Student: What chemical problem does this site on a tail protein from a viral metagenome pose for a nanobody?

The target sequence, possibly one domain of the protein: MAEGSVTVTTAATLIVAANPGREELVIESDTAFLWGITSSLATTNGINLAANDMLIFSTDARSYKGPVYGIVGSSTAHVHYVEILRQ

The starting nanobody: QVQLQESGGGLVQAGGSLKLSCTASGLTRLLYTMGWFRQIARKKREFVASIIRGGGSTNYLDSVKGRFIISRDDAKNTLYLQMNSLKPEDTAVYYCAAGRGIRAENFEKNAAYWGQGTQVTVSS

Folding the sequences together gives this model.
Amino acid sequence: MAEGSVTVTTAATLIVAANPGREELVIESDTAFLWGITSSLATTNGINLAANDMLIFSTDARSYKGPVYGIVGSSTAHVHYVEILRQ
Amino acid sequence: QVQLQESGGGLVQAGGSLKLSCTASGLTRLLYTMGWFRQIARKKREFVASIIRGGGSTNYLDSVKGRFIISRDDAKNTLYLQMNSLKPEDTAVYYCAAGRGIRAENFEKNAAYWGQGTQVTVSS
Repeated sequence: MAEGSVTVTTAATLIVAANPGREELVIESDTAFLWGITSSLATTNGINLAANDMLIFSTDARSYKGPVYGIVGSSTAHVHYVEILRQ
Repeated sequence: QVQLQESGGGLVQAGGSLKLSCTASGLTRLLYTMGWFRQIARKKREFVASIIRGGGSTNYLDSVKGRFIISRDDAKNTLYLQMNSLKPEDTAVYYCAAGRGIRAENFEKNAAYWGQGTQVTVSS
């Protein structure tokens, strides 16, 4: 299990890198932010995660193992994640 | 499917101590946060304490801080609440709760699974 936090800014910010060993990923922040799965993330194409809501990538057999990026329109968001690893 | 079962409630004199337990079963690997709420008679249910897996972060209701200690044993899927220096105003039904959120501070919003509750009565 790996966990951490990232300060997401007005530029596309990597929250968690790709990890082929990932089984589950949960992301949460006390500040709303936009997320995406490529470095092309922008405020015009990101998917909203509301403050204090959960973003969960989880499957029984396979989970999304790629990177997740964040961005905000102004200021910053302090984004927390927990990554559960296979084994 | 998650099931939570509380135990350890009872009658205790003011100033005394009591330890509550909550055993989780089912899809317990999804329960990153766990915690306690209480229902005081004729009042809304209120948050008491929360803890993340591994025990590294906790959150407490201000009025219980320093008196109550939340802990968990992840290998046994068991959550605990050590209640010290109990007061009559702590009398309530205590509910175990769990959620998939990863921050103890958000547990009140993110709690999703609930036990049936255990009565704690503090006499003066």

Tutor: The site mixes acidic residues, including E23, E24, E28 and D53, with nonpolar ones such as V26, V82 and I84. A binder has to cover greasy surface without stripping water from carboxylates and leaving them unpartnered. Numbering runs sequentially along each chain, with no antibody scheme. Every structure and effect on binding here comes from computation, not experiment.

Student: Does the variant with L30Y and N106S retain, exceed or fall short of the starting design's binding?

Tutor: It roughly retains it in the prediction, so the start remains the working design. In CDR1, L30 grazes target E24, whereas Y30 grazes target S58. In CDR3, N106 hydrogen-bonds to target E28 and N52, while serine finds no lasting contact. Elsewhere, binder R103 gains a salt bridge to target E28 and binder N110 loses its hydrogen bond there. Gains and losses may cancel, but the swaps cannot be judged separately.

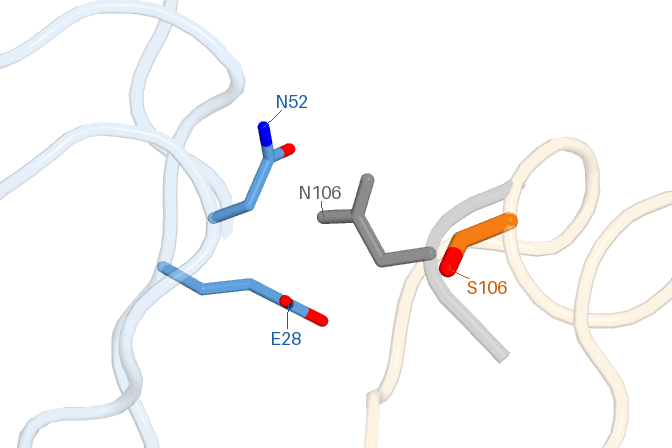
N106S beside target E28 and N52, with the old side chain gray, the new one orange and target residues blue. The close-ups each come from a single predicted structure, whose polar contacts are dashed; the description keeps to bonds found in a majority of the models.

Student: In the model, does R103H tighten or loosen the complex?

Tutor: It loosens the modelled complex. R103, in CDR3, lies against target E28 and H80, with a backbone hydrogen bond to the former and a hydrogen bond to the latter. Histidine is shorter and mostly neutral, which may suit this acidic neighbourhood less well, though the variant has no reliable placement to confirm that.

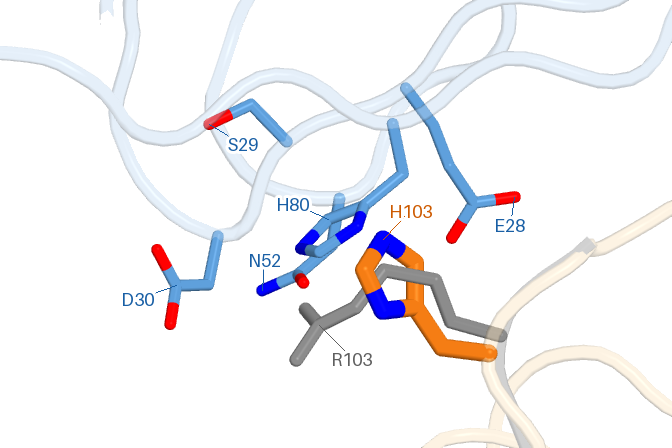
R103H with target E28, D30, N52 and H80.

Student: Is the Y32F variant a stronger binder than the working design?

Tutor: No, it is predicted to be weaker. Y32, in CDR1, rests on target M1 and V82 and hydrogen-bonds to target E3. Phenylalanine keeps the ring but lacks the hydroxyl, so losing that bond is a plausible cause. Its own contacts are uncertain.

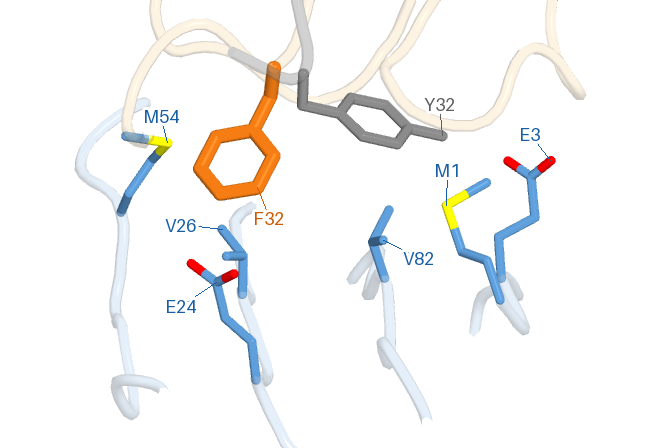
Y32F with target M1, E3 and V82.

Student: Is Y32N together with N110H a favourable change?

Tutor: Yes, predicted binding improves greatly, and both swaps enter the working design. N32 gives up the tyrosine's contacts and only brushes target E24, V26, V82 and I84. In CDR3, N110 hydrogen-bonds to target E28 and touches target M54. H110 instead bonds to the backbone of target N52 and lies against D53 and M54. Its ring may fit that target loop better, offering both a flat surface and polar nitrogens, but neither swap can take the credit alone.

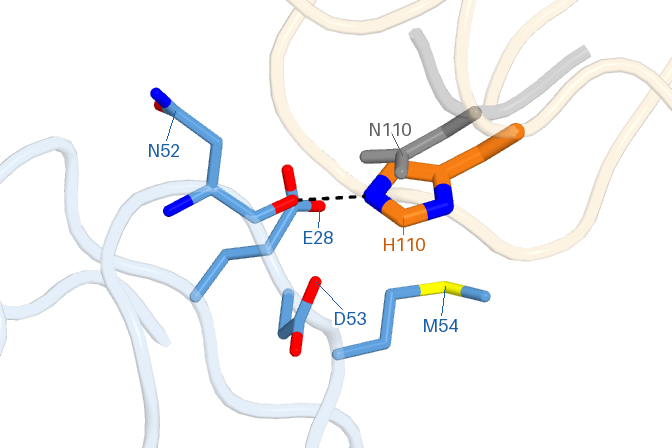
N110H with target E28, N52, D53 and M54.

Student: Does G101R strengthen or weaken the complex?

Tutor: It weakens the modelled complex severely. G101, in CDR3, makes only glancing contact with target E28 and M54, and the arginine variant cannot be placed with confidence. A positive charge near E28 looks attractive, but the loop probably needs glycine's small size or backbone freedom.

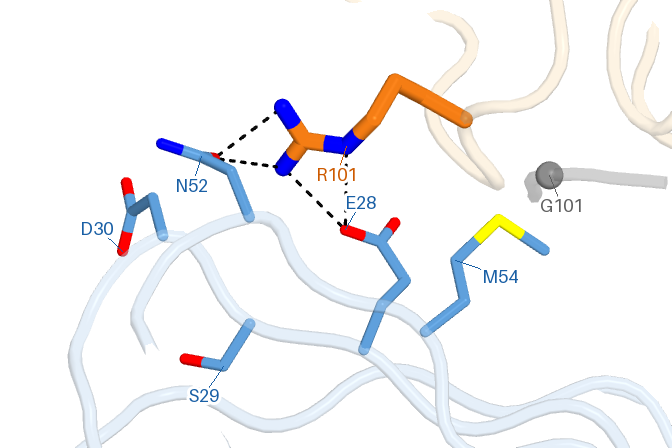
G101R with target E28, D30, N52 and M54.

Student: What is the net effect of I102V?

Tutor: A net loss in predicted binding. I102, in CDR3, nestles against the target strands carrying V26, I27, E28 and H80, Y81, V82, and makes a backbone hydrogen bond to E28. Valine keeps most of that packing but loses I27 and the hydrogen bond. Being one carbon smaller, it seems to fill the patch less completely.

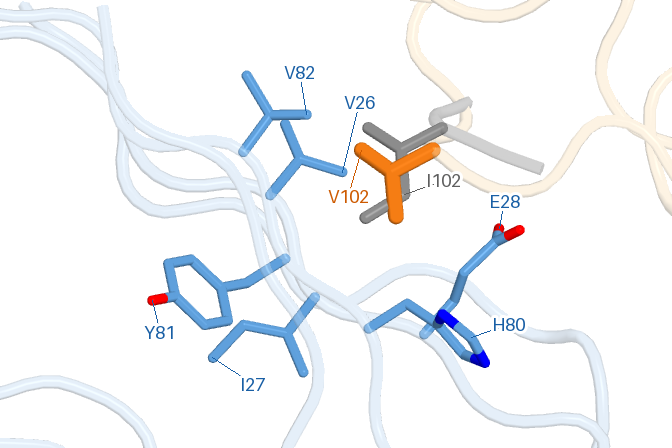
I102V with target V26, I27, E28, H80, Y81 and V82.

Student: Does the K109E variant match, exceed or fall short of the working design?

Tutor: It falls far short in the prediction. K109, in CDR3, leans on target N52 and forms a salt bridge with target D53. Glutamate reverses the charge, so repulsion is the likely explanation, although no dependable pose emerges.

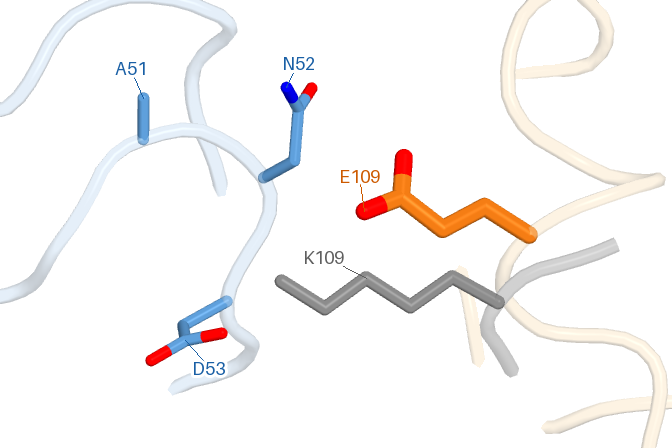
K109E with target A51, N52 and D53.

Student: Does R53Y tighten or loosen the complex?

Tutor: It loosens it greatly in the model. This CDR2 position touches target M1 with either side chain, so the local contact explains little. Farther away, binder R29 gains packing against target E23 and I84, and binder S57 bonds to target E3. However, CDR3 loses the R100 salt bridge to target E24, the I102 contact with target I27 and the N106 hydrogen bond to target N52. The binder may shift at CDR3's expense.

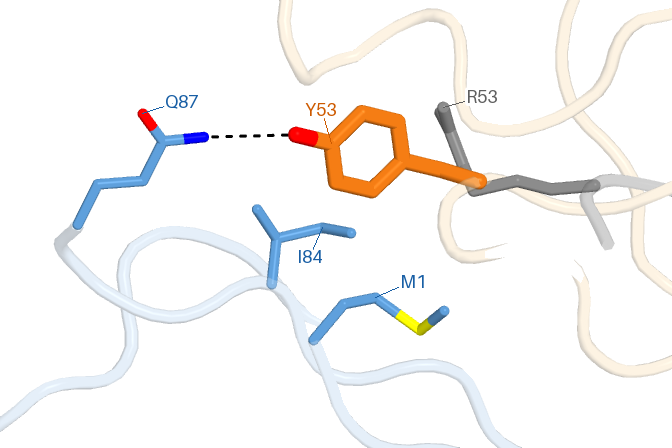
R53Y with target M1, I84 and Q87.

Student: Is the variant with I102N and R103T a stronger binder?

Tutor: No, it is predicted to be far weaker, with no trustworthy bound arrangement. Asparagine puts a polar amide where isoleucine covers target V26 and V82, and threonine lacks arginine's charge and reach beside target E28 and H80. Either swap or both could be responsible.

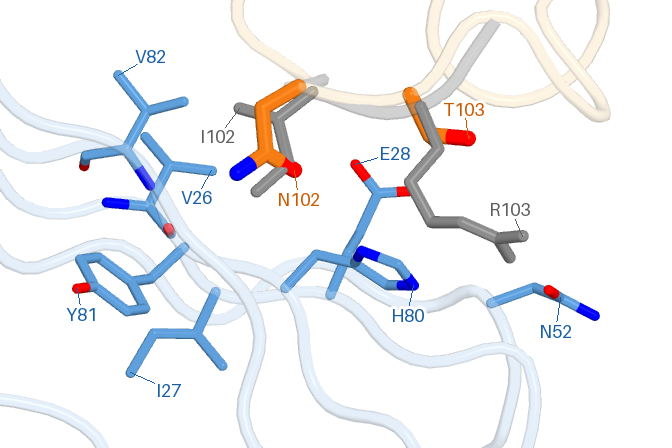
I102N and R103T, laid onto the earlier design's pose, with target V26, E28, H80 and V82.

Student: Would you call I102W with K109H favourable for binding?

Tutor: No, the prediction is strongly unfavourable. Tryptophan may be too bulky for isoleucine's place on the target strands, and histidine is a doubtful substitute in lysine's salt bridge to target D53. The new contacts are unresolved, and the two effects cannot be separated.

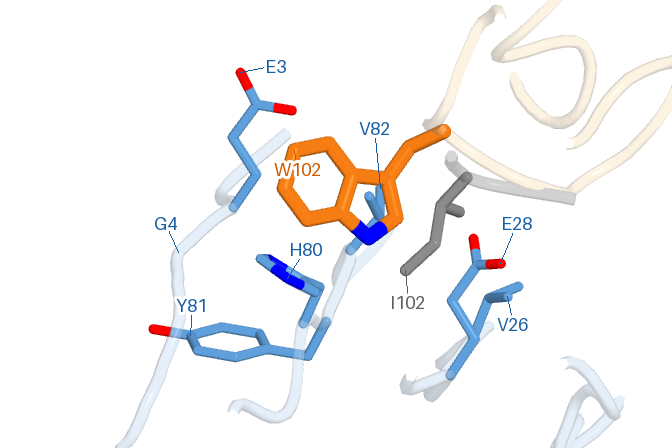
I102W with target V26, E28, H80, Y81 and V82.

Student: Does N106T strengthen or weaken the complex?

Tutor: It strengthens the computed complex and joins the working design. Threonine keeps asparagine's hydrogen bond to target E28 and its packing against target N52, but drops the hydrogen bond to N52. Binder R103 now bonds to N52 instead, giving up its backbone bond to E28. The compact, branched side chain may settle the loop, though this exchange does not clearly explain the gain.

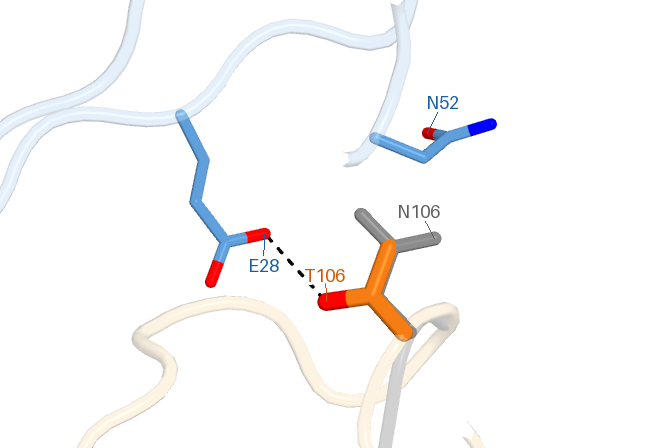
N106T with target E28 and N52.

Student: What is the net effect of making I102Q in the working design?

Tutor: A large loss in expected binding. Isoleucine's packing across the target strands gives way to an uncertain pose. Glutamine is flexible and ends in an amide that is costly to bury, so it probably makes a poor cover for target V26 and V82.

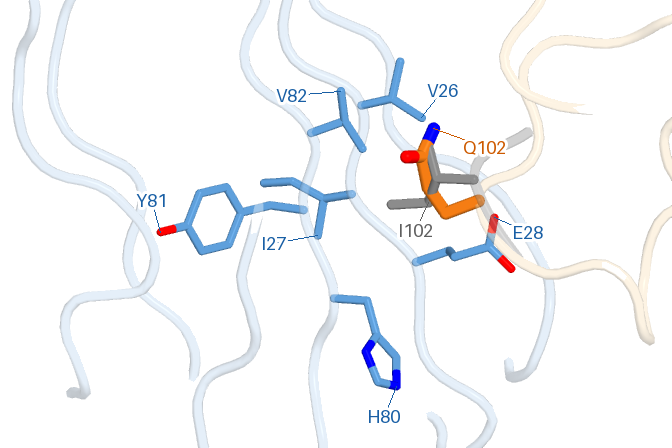
I102Q with target V26, I27, E28, H80, Y81 and V82.

Student: Does the K109S variant retain, exceed or fall short of the working design's binding?

Tutor: It is predicted to fall short. Serine keeps neither lysine's packing against target N52 nor its salt bridge to target D53. Binder L30 picks up a contact with target T59, apparently too little to compensate. Removing the charge costs less than reversing it does in the earlier design, which fits an electrostatic role.

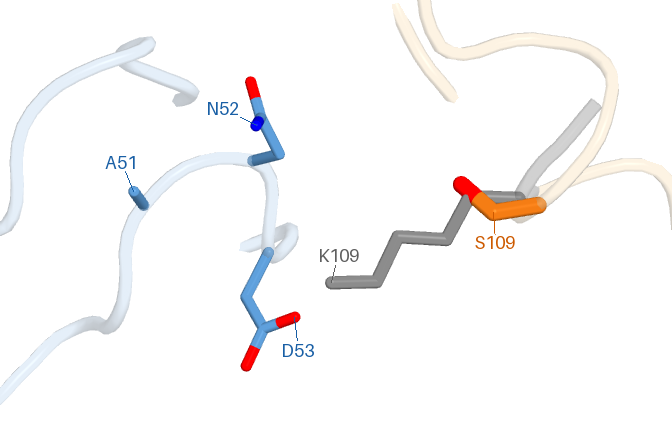
K109S with target A51, N52 and D53.

Student: In the model, does L30Y alone tighten or loosen the complex?

Tutor: It tightens the modelled complex, and the working design takes the swap. Leucine here rests against target E24. Tyrosine keeps that contact, extends onto target I84 and hydrogen-bonds to target E23, while binder R29 gains a bond to the backbone of target L85. A ring tipped with a hydroxyl seems well matched to this mixed surface. Its earlier pairing with N106S brings no gain, but there the surrounding design also differs and the tyrosine lacks these contacts.

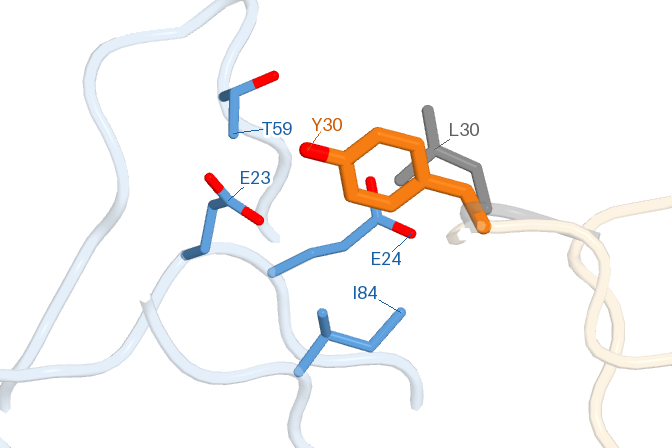
L30Y with target E23, E24, T59 and I84.

Student: Do R103N and T106M together give a stronger binder?

Tutor: No, a much weaker one in the prediction. R103 lies along target E28, D30 and H80 and bonds to target N52, while T106 bonds to target E28. Asparagine removes charge and length, and methionine replaces a small hydroxyl-bearing group with a long nonpolar one. Both could hurt, but the variant's placement is too uncertain to say how.

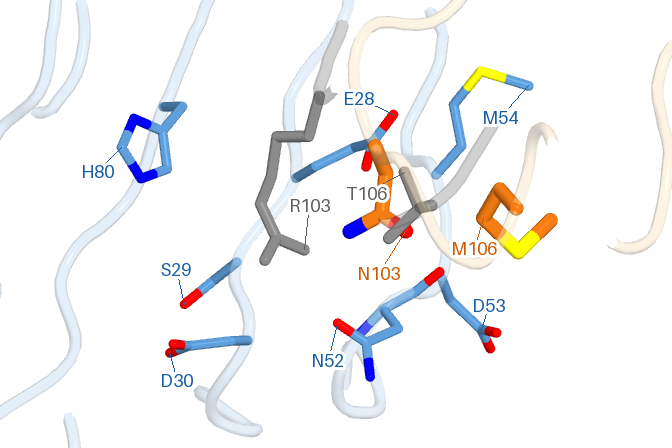
R103N and T106M, laid onto the earlier design's pose, with target E28, D30, N52 and H80.

Student: Is N32W a favourable change?

Tutor: No, computed binding drops sharply. N32 only skims target V26, V82 and I84, whereas tryptophan presses against E24, V26 and I84. Binder R103 and T106 gain contacts with target E28, but binder Y30 loses target E23 and I84, and binder R53 loses target M1. The large ring may crowd out its neighbours.

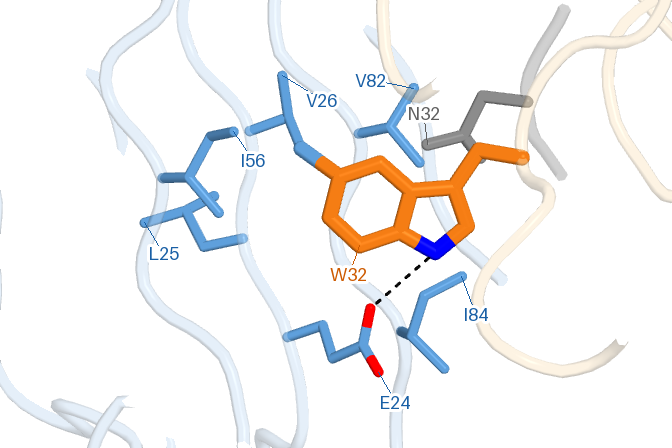
N32W with target E24, V26, V82 and I84.

Student: Does R103H with K109R strengthen or weaken the complex?

Tutor: It weakens the modelled complex greatly. H103 still touches target H80 but loses E28, D30 and N52. R109 preserves lysine's packing and its salt bridge to target D53, and adds a bond to the backbone of target N52. Suspicion falls on R103H, which also fares worse alone in the starting design, although K109R is never tested separately.

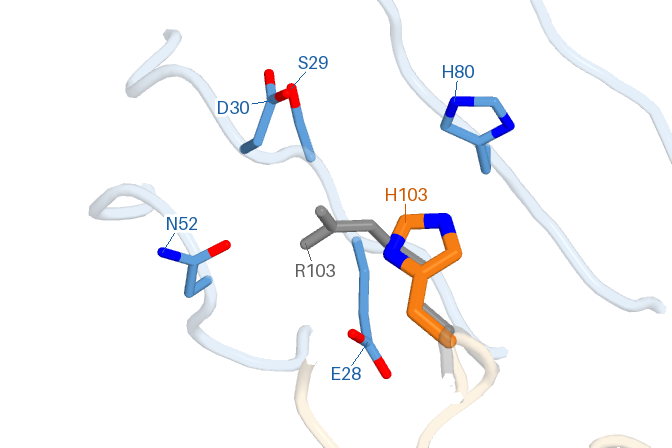
R103H with target E28, D30, N52 and H80.

Student: Which design comes out best?

Tutor: The one carrying L30Y, Y32N, N106T and N110H, which has a confidently modelled interface and is predicted to bind far better than the start.

Its sequence: QVQLQESGGGLVQAGGSLKLSCTASGLTRYLNTMGWFRQIARKKREFVASIIRGGGSTNYLDSVKGRFIISRDDAKNTLYLQMNSLKPEDTAVYYCAAGRGIRAETFEKHAAYWGQGTQVTVSS

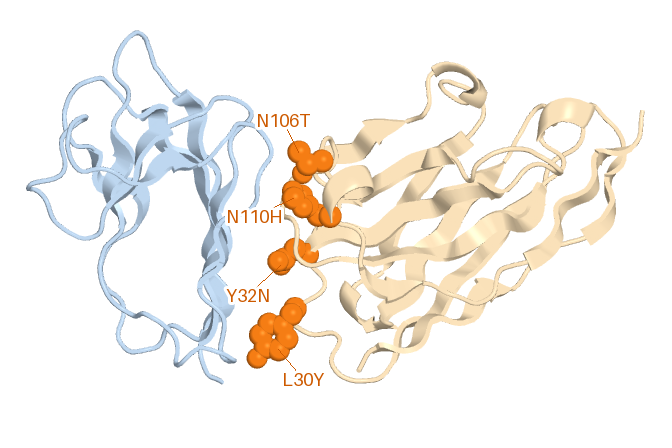
The final complex, with the target pale blue, the binder pale orange and side chains that differ from the start as orange spheres.

Student: What does this target want from a binder?

Tutor: The predictions favour a nonpolar centre ringed by partners for the target's acids. Binder I102 covers the strands around target V26 and V82, where smaller or polar replacements fare worse. Positive binder side chains surround it: R29 pairs with target E23, R100 with E24 and K109 with D53, while R103 lies beside E28 and D30. Binder Y30, T106 and H110 each combine packing with a hydrogen bond. The predictions also favour keeping binder G101 and R53, and avoiding tryptophan at 32, histidine at 103 and loss or reversal of the charge at 109.